# Mutating a nanobody against Prophage PssSM-02

Target, Prophage PssSM-02: MKSPHVLIDEELEAMAHPETPLSWQAMVLKLLTEMLADQRITIEEFNHYCGRLNKIVDGRKEVA

Starting nanobody, numbered sequentially along the chain: QWQLVESGGGLVQAGGSLRLSCTASGFIFGDNLVAWYRQTAGNEREWVAFIVGEDKPRYAKSVKGRFTISRDNAKNTVYLQMNSLKPEDTAVYYCATTVLDSSDLRIYFYWGQGTPVTVSS

Here is the predicted structure of the unmutated complex.
Amino acid sequence: MKSPHVLIDEELEAMAHPETPLSWQAMVLKLLTEMLADQRITIEEFNHYCGRLNKIVDGRKEVA
Amino acid sequence: QWQLVESGGGLVQAGGSLRLSCTASGFIFGDNLVAWYRQTAGNEREWVAFIVGEDKPRYAKSVKGRFTISRDNAKNTVYLQMNSLKPEDTAVYYCATTVLDSSDLRIYFYWGQGTPVTVSS
């Protein structure tokens, strides 16, 4: 079983690839929210990951 | 334009009850995370309860069994029912939510202004 942090890191790496549709952002946020609801991550960790997701998407918007 | 407005705070005797409300304007809560936090003097804000959608409430250990979080999507409002209040529950209570704005593809974390709760012995 992968840890929740490994799963999230993999999704964030996938989100950084230019071929991943930007609409995938909503699915990554849903994953983070489900892990918070299941207490697999803390609310502080949830906020941290939302920030990382924002940075990735912001970088992709600027390149496009 | 996006706001959270808390209400329902006040002064109450120990053992009493209060119901806090948090209403969103400018956006719809939907399935988004909504959390209640509280802050006492000299301390950082701590989470108290959160709800994801309508069916996954979670509680801090100090309030479990006494507080109930619920959502009314028709009113775009989240409630915190606080029963069996103790003096240590005295704090400013904040509503917060995490929202993806699809128009700018950015995740926002919004806070209300806070509603003070005082529990006297």

All structures and outcomes described here were computed predictions, and none was measured in an experiment.

## Design 1: T98Y

T98, in the binder's CDR3, rested against target F46. Its mutation to tyrosine was predicted to be a wash, and the starting nanobody remained the template. The ring reached target L29 as well as F46, but binder L105 lost its backbone hydrogen bond to target K61, so gain and loss may have cancelled.

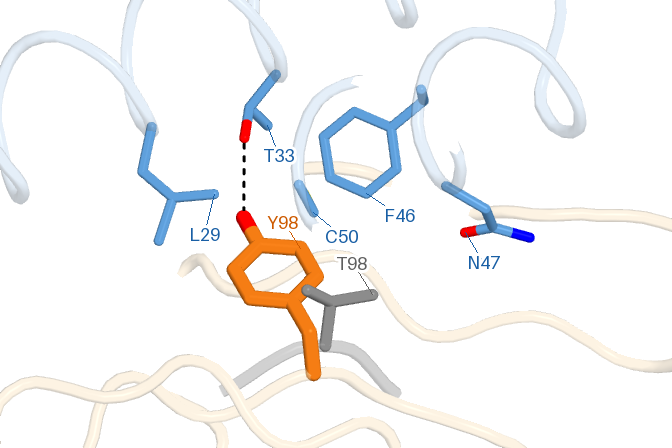
T98Y near target L29, T33, F46, N47 and C50, with the old side chain gray, the new one orange and target residues blue. These views use one predicted model apiece and draw its polar contacts as dashes; the text counts only contacts that most of the models share.

## Design 2: I107E

I107 of CDR3 lay against target helix residues L29, C50, L53 and N54, with its backbone hydrogen-bonded to N54. With glutamate here, the nanobody was predicted to bind far less strongly, and the template was kept. The variant could not be placed reliably on the target. The likely cause was the cost of burying a charge among largely nonpolar side chains.

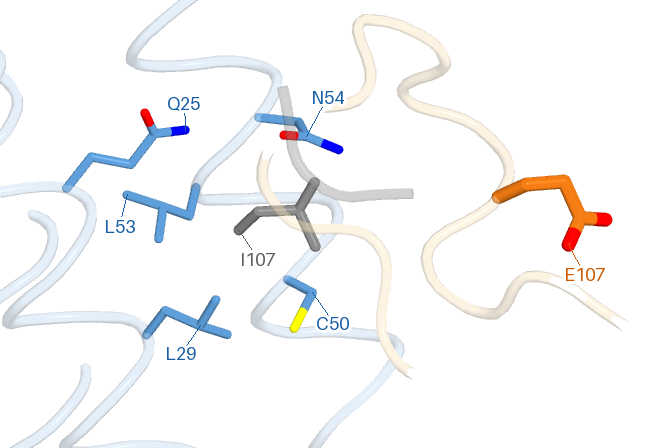
I107E laid onto the template's pose, with target Q25, L29, C50, L53 and N54.

## Design 3: L33F, D104E and I107N

L33 of CDR1 touched target L36 and F46, the backbone of binder D104 bonded to target K61, and binder I107 occupied the patch around target L53. The computed verdict on the triple mutant was a severely impaired binder, which was set aside. No dependable binding geometry emerged. Loss of the nonpolar isoleucine was a plausible cause, although the effects could not be separated.

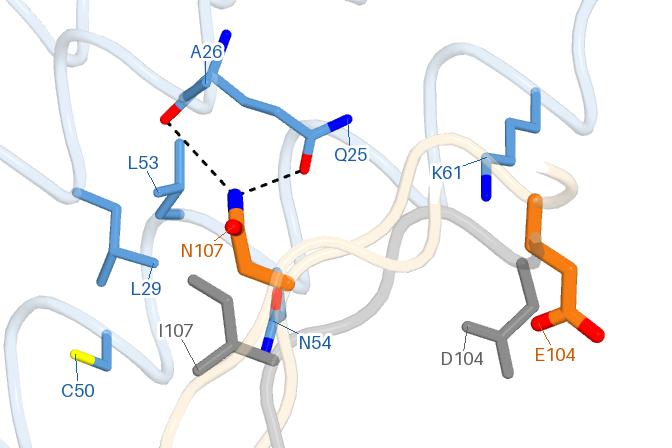
I107N and D104E with target Q25, A26, L29, C50, L53, N54 and K61.

## Design 4: S102L

S102 of CDR3 had no lasting contact with the target. The nanobody with leucine here was predicted to outbind the template and took its place. L102 made no persistent contact either, so the contacts did not explain the gain.

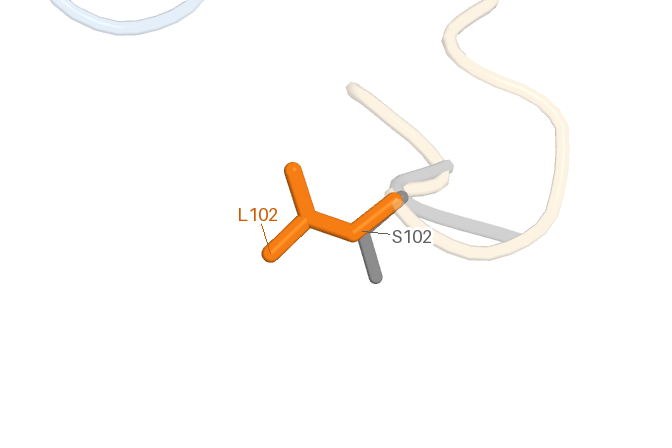
S102L, with no target residue near enough to be drawn.

## Design 5: F109W

F109 of CDR3 leaned on target N47 and C50. Tryptophan made little predicted difference, and the template stood. W109 lay against target F46 and N47 and hydrogen-bonded to N47, as an indole can and a phenyl ring cannot. The C50 contact disappeared, as did one between binder L33 and target I43, perhaps offsetting the new bond.

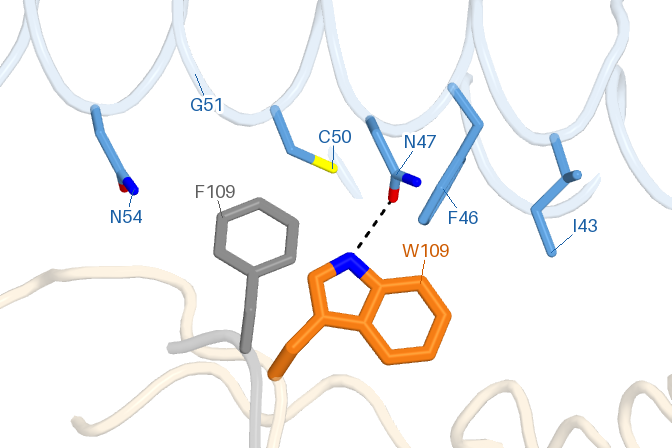
F109W with target I43, F46, N47, C50, G51 and N54.

## Design 6: I107N

In the template, I107 nestled among target L29, C50 and L53 and kept its backbone bond to N54. With asparagine as the only mutation, binding was predicted to be far weaker, and the design was dropped. Its position on the target was uncertain. Asparagine is uncharged and close to isoleucine in size, which suggested that polarity alone was enough to disrupt this site.

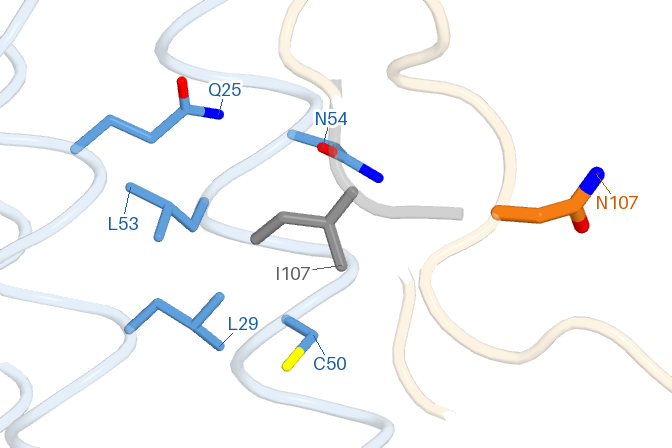
I107N laid onto the template's pose, with target Q25, L29, C50, L53 and N54.

## Design 7: I107W

The same isoleucine, in contact with target L29, C50 and L53, was mutated to tryptophan. The predicted verdict was severe impairment, so I107 stayed. Again no reliable complex was obtained. Together with the glutamate and asparagine results, this implied a site selective for shape as well as hydrophobicity, where the broad, rigid indole was probably too large.

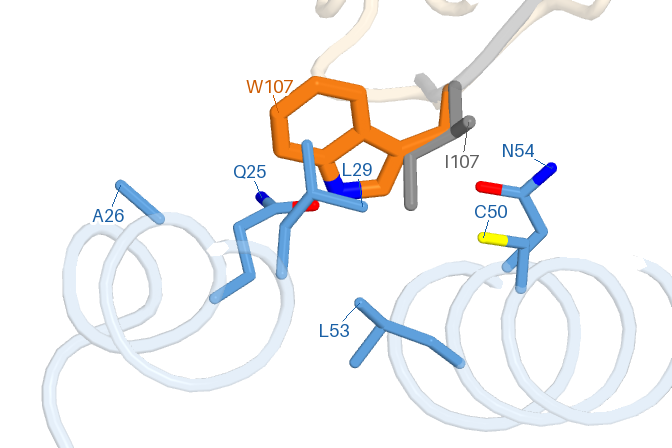
I107W with target Q25, A26, L29, C50, L53 and N54.

## Design 8: T98V, L102D and L105N

Within CDR3, T98 touched target F46, L102 had no regular partner, and L105 touched target L22 while its backbone bonded to Q25 and K61. The triple mutant was predicted to match the template and was not adopted. V98 retained F46, D102 stayed unengaged, and N105 kept the backbone bonds but gave up L22. Binder L33 also lost target I43. Bonding through the main chain may have made position 105 tolerant.

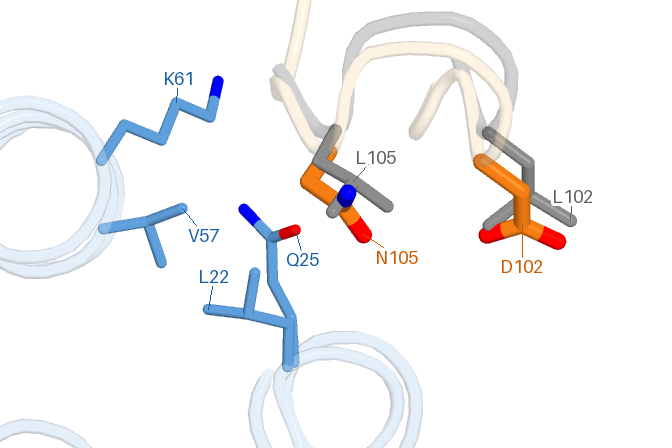
L105N and L102D with target L22, Q25, V57 and K61.

## Design 9: R106Q

R106 of CDR3 lay along target N54 and formed a salt bridge with D58. Glutamine brought a predicted impairment, and arginine was retained. Q106 still touched N54 and hydrogen-bonded to its backbone and to D58, but neutral bonds apparently did not replace the charge pair. Other shifts may have contributed: binder F109 lost target N47 and C50, and binder L33 lost I43, although binder L105 gained target V57.

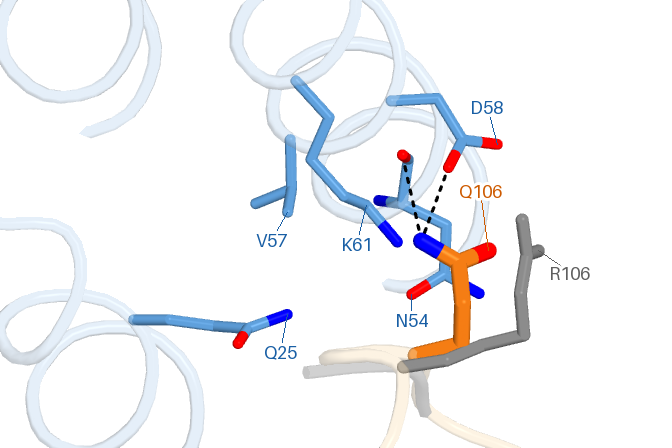
R106Q with target Q25, N54, V57, D58 and K61.

## Design 10: R58N, T98L and F109W

R58 of CDR2 bonded to the backbone of target A37 and touched Q39. In CDR3, T98 met target F46, and F109 met target N47 and C50. With all three mutations, the nanobody was predicted to bind more strongly, and it became the template.

N58 kept only Q39, L98 kept F46, and W109 both touched and hydrogen-bonded to N47. Framework W47 gained a hydrogen bond to target E44, while binder L33 lost target I43. No single mutation could be credited, and F109W alone had been neutral.

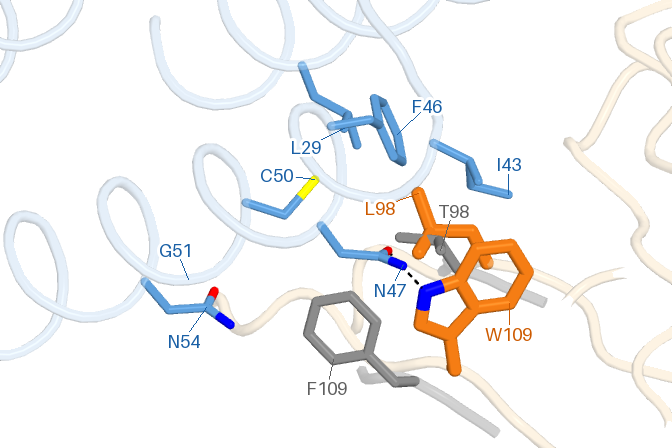
F109W and T98L with target L29, I43, F46, N47, C50, G51 and N54.

## Design 11: L100T

L100 of CDR3 covered target Q25 and A26. The threonine variant was computed to be an equivalent binder, leaving the template unchanged. The shorter side chain only grazed target Q25 and L29, and the bond from binder W47 to target E44 vanished. Neither that bond nor close packing at position 100 appeared essential.

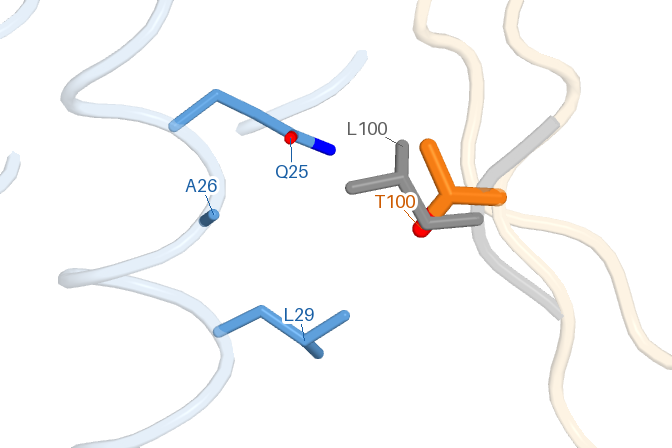
L100T with target Q25, A26 and L29.

## Design 12: V52I, L102D and L105N

V52 of CDR2 touched target A37, binder L102 had no stable contact, and binder L105 touched target K61 and bonded through its backbone to Q25. The mutant was predicted to bind about as well as the template, which was kept.

I52 spread across target T33, L36 and A37, and binder L98 reached target L29. D102 remained free, and N105 held only the Q25 bond. Binder W47, K56 and N58 lost target E44, A37 and Q39, respectively. The contacts seemed to have been redistributed without net benefit.

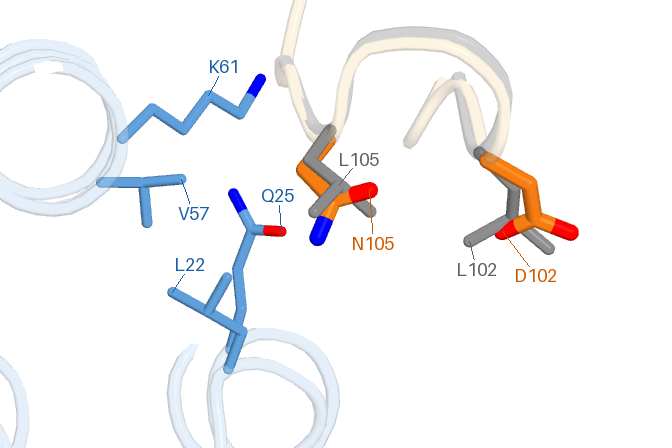
L105N and L102D with target L22, Q25, V57 and K61.

## Design 13: V52L

Binder V52, next to target A37, was mutated to leucine alone. The prediction was a wash, and valine stayed. L52 found no partner beyond A37, while binder W47 lost target E44 and binder F50 lost target I43. The position appeared to accept slightly larger aliphatic residues without rewarding them.

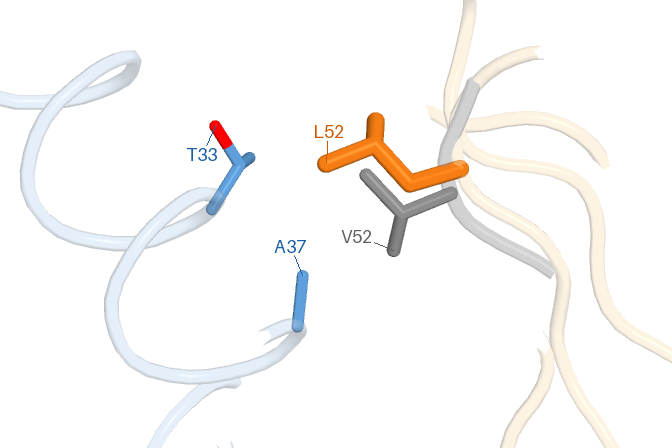
V52L with target T33 and A37.

## Design 14: D104I

D104 of CDR3 engaged target K61 through a backbone hydrogen bond. With isoleucine here, binding was predicted to be stronger, and this design became the template. The backbone bond survived, binder K56 gained a salt bridge to target D38, and binder L98 reached target L29. Binder W109 no longer lay against target N47 but still bonded to it. The aspartate had formed no salt bridge with K61, so its charge was probably dispensable, and the gain may have come indirectly from a resettling of the interface.

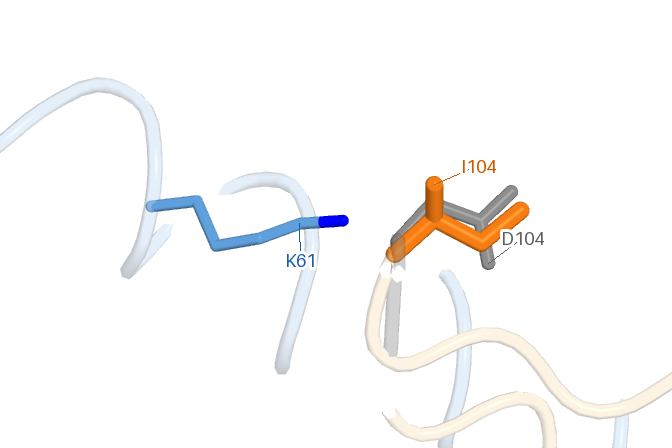
D104I with target K61.

## Design 15: F29L, N58R and L105G

The binder's F29, in CDR1, had no consistent target contact, and its N58 only brushed target Q39. Binder L105 touched target L22, V57 and K61, with a backbone bond to Q25. The computed verdict was an equivalent binder, and the mutations were not carried forward.

Position 29 stayed unengaged, while R58 recovered Q39 and its bond to the backbone of target A37. G105 kept just the Q25 bond, and binder W47 lost target E44. Either these changes balanced or each mattered little.

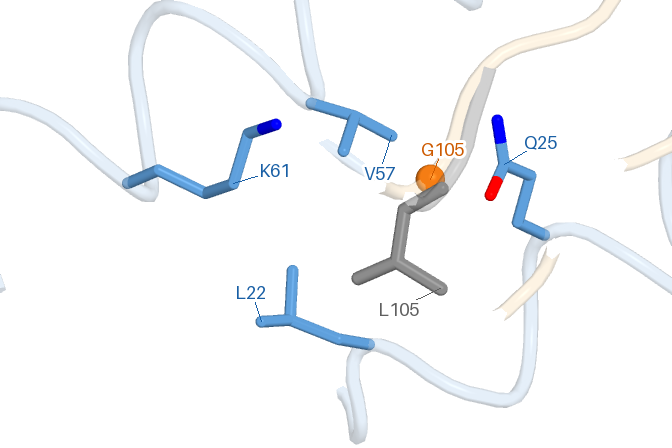
L105G with target L22, Q25, V57 and K61.

## Design 16: W109S

W109 of CDR3 rested on target I43 and hydrogen-bonded to N47. Serine caused a large predicted impairment, so tryptophan remained. S109 made no sustained contact, and binder L105 lost target V57. Although serine can form hydrogen bonds, it was probably too short to reach the helix that both phenylalanine and tryptophan had covered.

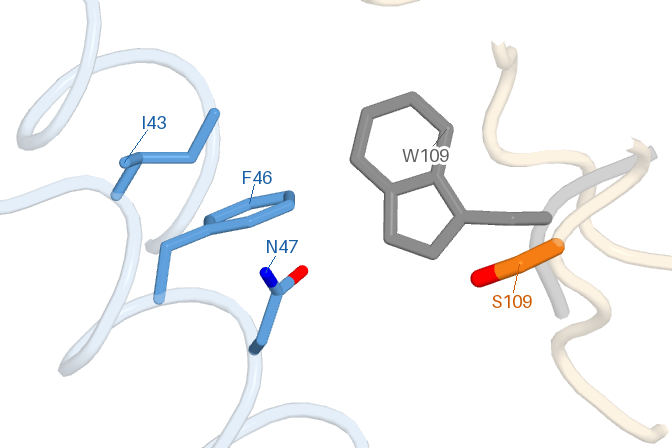
W109S with target I43, F46 and N47.

## Design 17: L33F

L33 of CDR1 sat against target L36 and F46. The phenylalanine variant was predicted to underperform the template and was discarded. F33 kept both contacts and added target I43, while binder W47 lost its bond to target E44. That bond had been lost harmlessly before, so crowding by the larger ring seemed a likelier cause, although the contacts alone did not establish it.

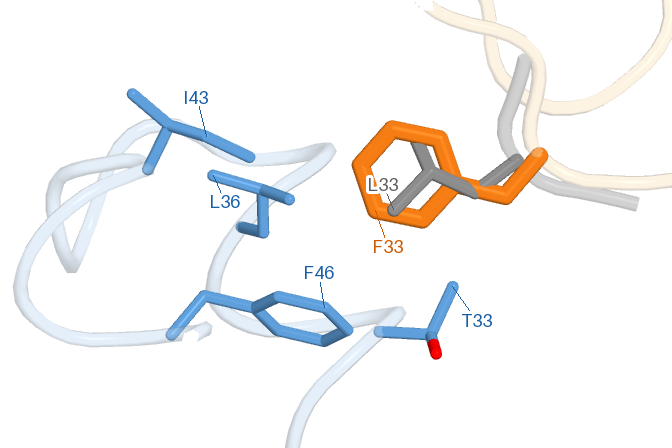
L33F with target T33, L36, I43 and F46.

## Design 18: L105P

Binder L105 lay across target L22, V57 and K61, with its backbone bonded to Q25. With proline here, the nanobody was predicted to bind about as strongly, and the template stood. P105 kept V57 and K61 but lost L22 and the Q25 bond, consistent with proline's lack of a backbone NH. Binder W47 also lost target E44. Even the main-chain bond at position 105 therefore appeared dispensable.

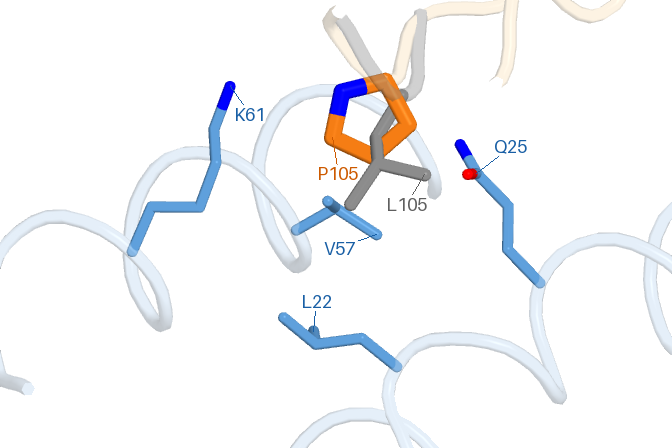
L105P with target L22, Q25, V57 and K61.

## The resulting nanobody: R58N, T98L, S102L, D104I and F109W

Design 14 was the best overall and was predicted to bind far more strongly than the starting nanobody, through a confidently modelled interface.

Its sequence: QWQLVESGGGLVQAGGSLRLSCTASGFIFGDNLVAWYRQTAGNEREWVAFIVGEDKPNYAKSVKGRFTISRDNAKNTVYLQMNSLKPEDTAVYYCATLVLDLSILRIYWYWGQGTPVTVSS

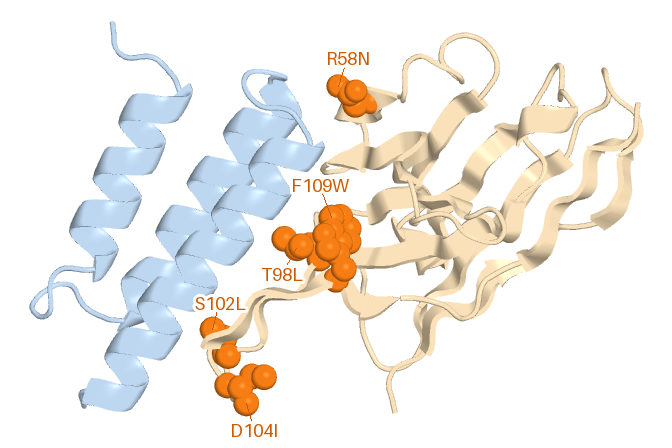
The whole final complex, with the target pale blue, the binder pale orange and the side chains that differ from the start as orange spheres.

## What the target wanted from a binder

The predictions favored a CDR3 anchored on the target's helices at positions 106, 107 and 109. Position 107 called for isoleucine against target L29, C50 and L53. Position 109 needed a large aromatic residue near target N47, and position 106 did better with arginine, paired with target D58, than with neutral glutamine. In CDR1, leucine at 33 suited target L36 and F46.

The predictions also favored isoleucine at 104, leucine at 102 and the combination of N58, L98 and W109. The reasons were less clear, and aspartate at 102 was tolerated alongside other mutations. Binder positions 52, 98, 100 and 105 accepted substitutions with little predicted change.

The mutations to avoid were charged, polar or oversized residues at 107, a small residue at 109, loss of the positive charge at 106 and phenylalanine at 33. Additional contacts alone were a poor guide to stronger predicted binding.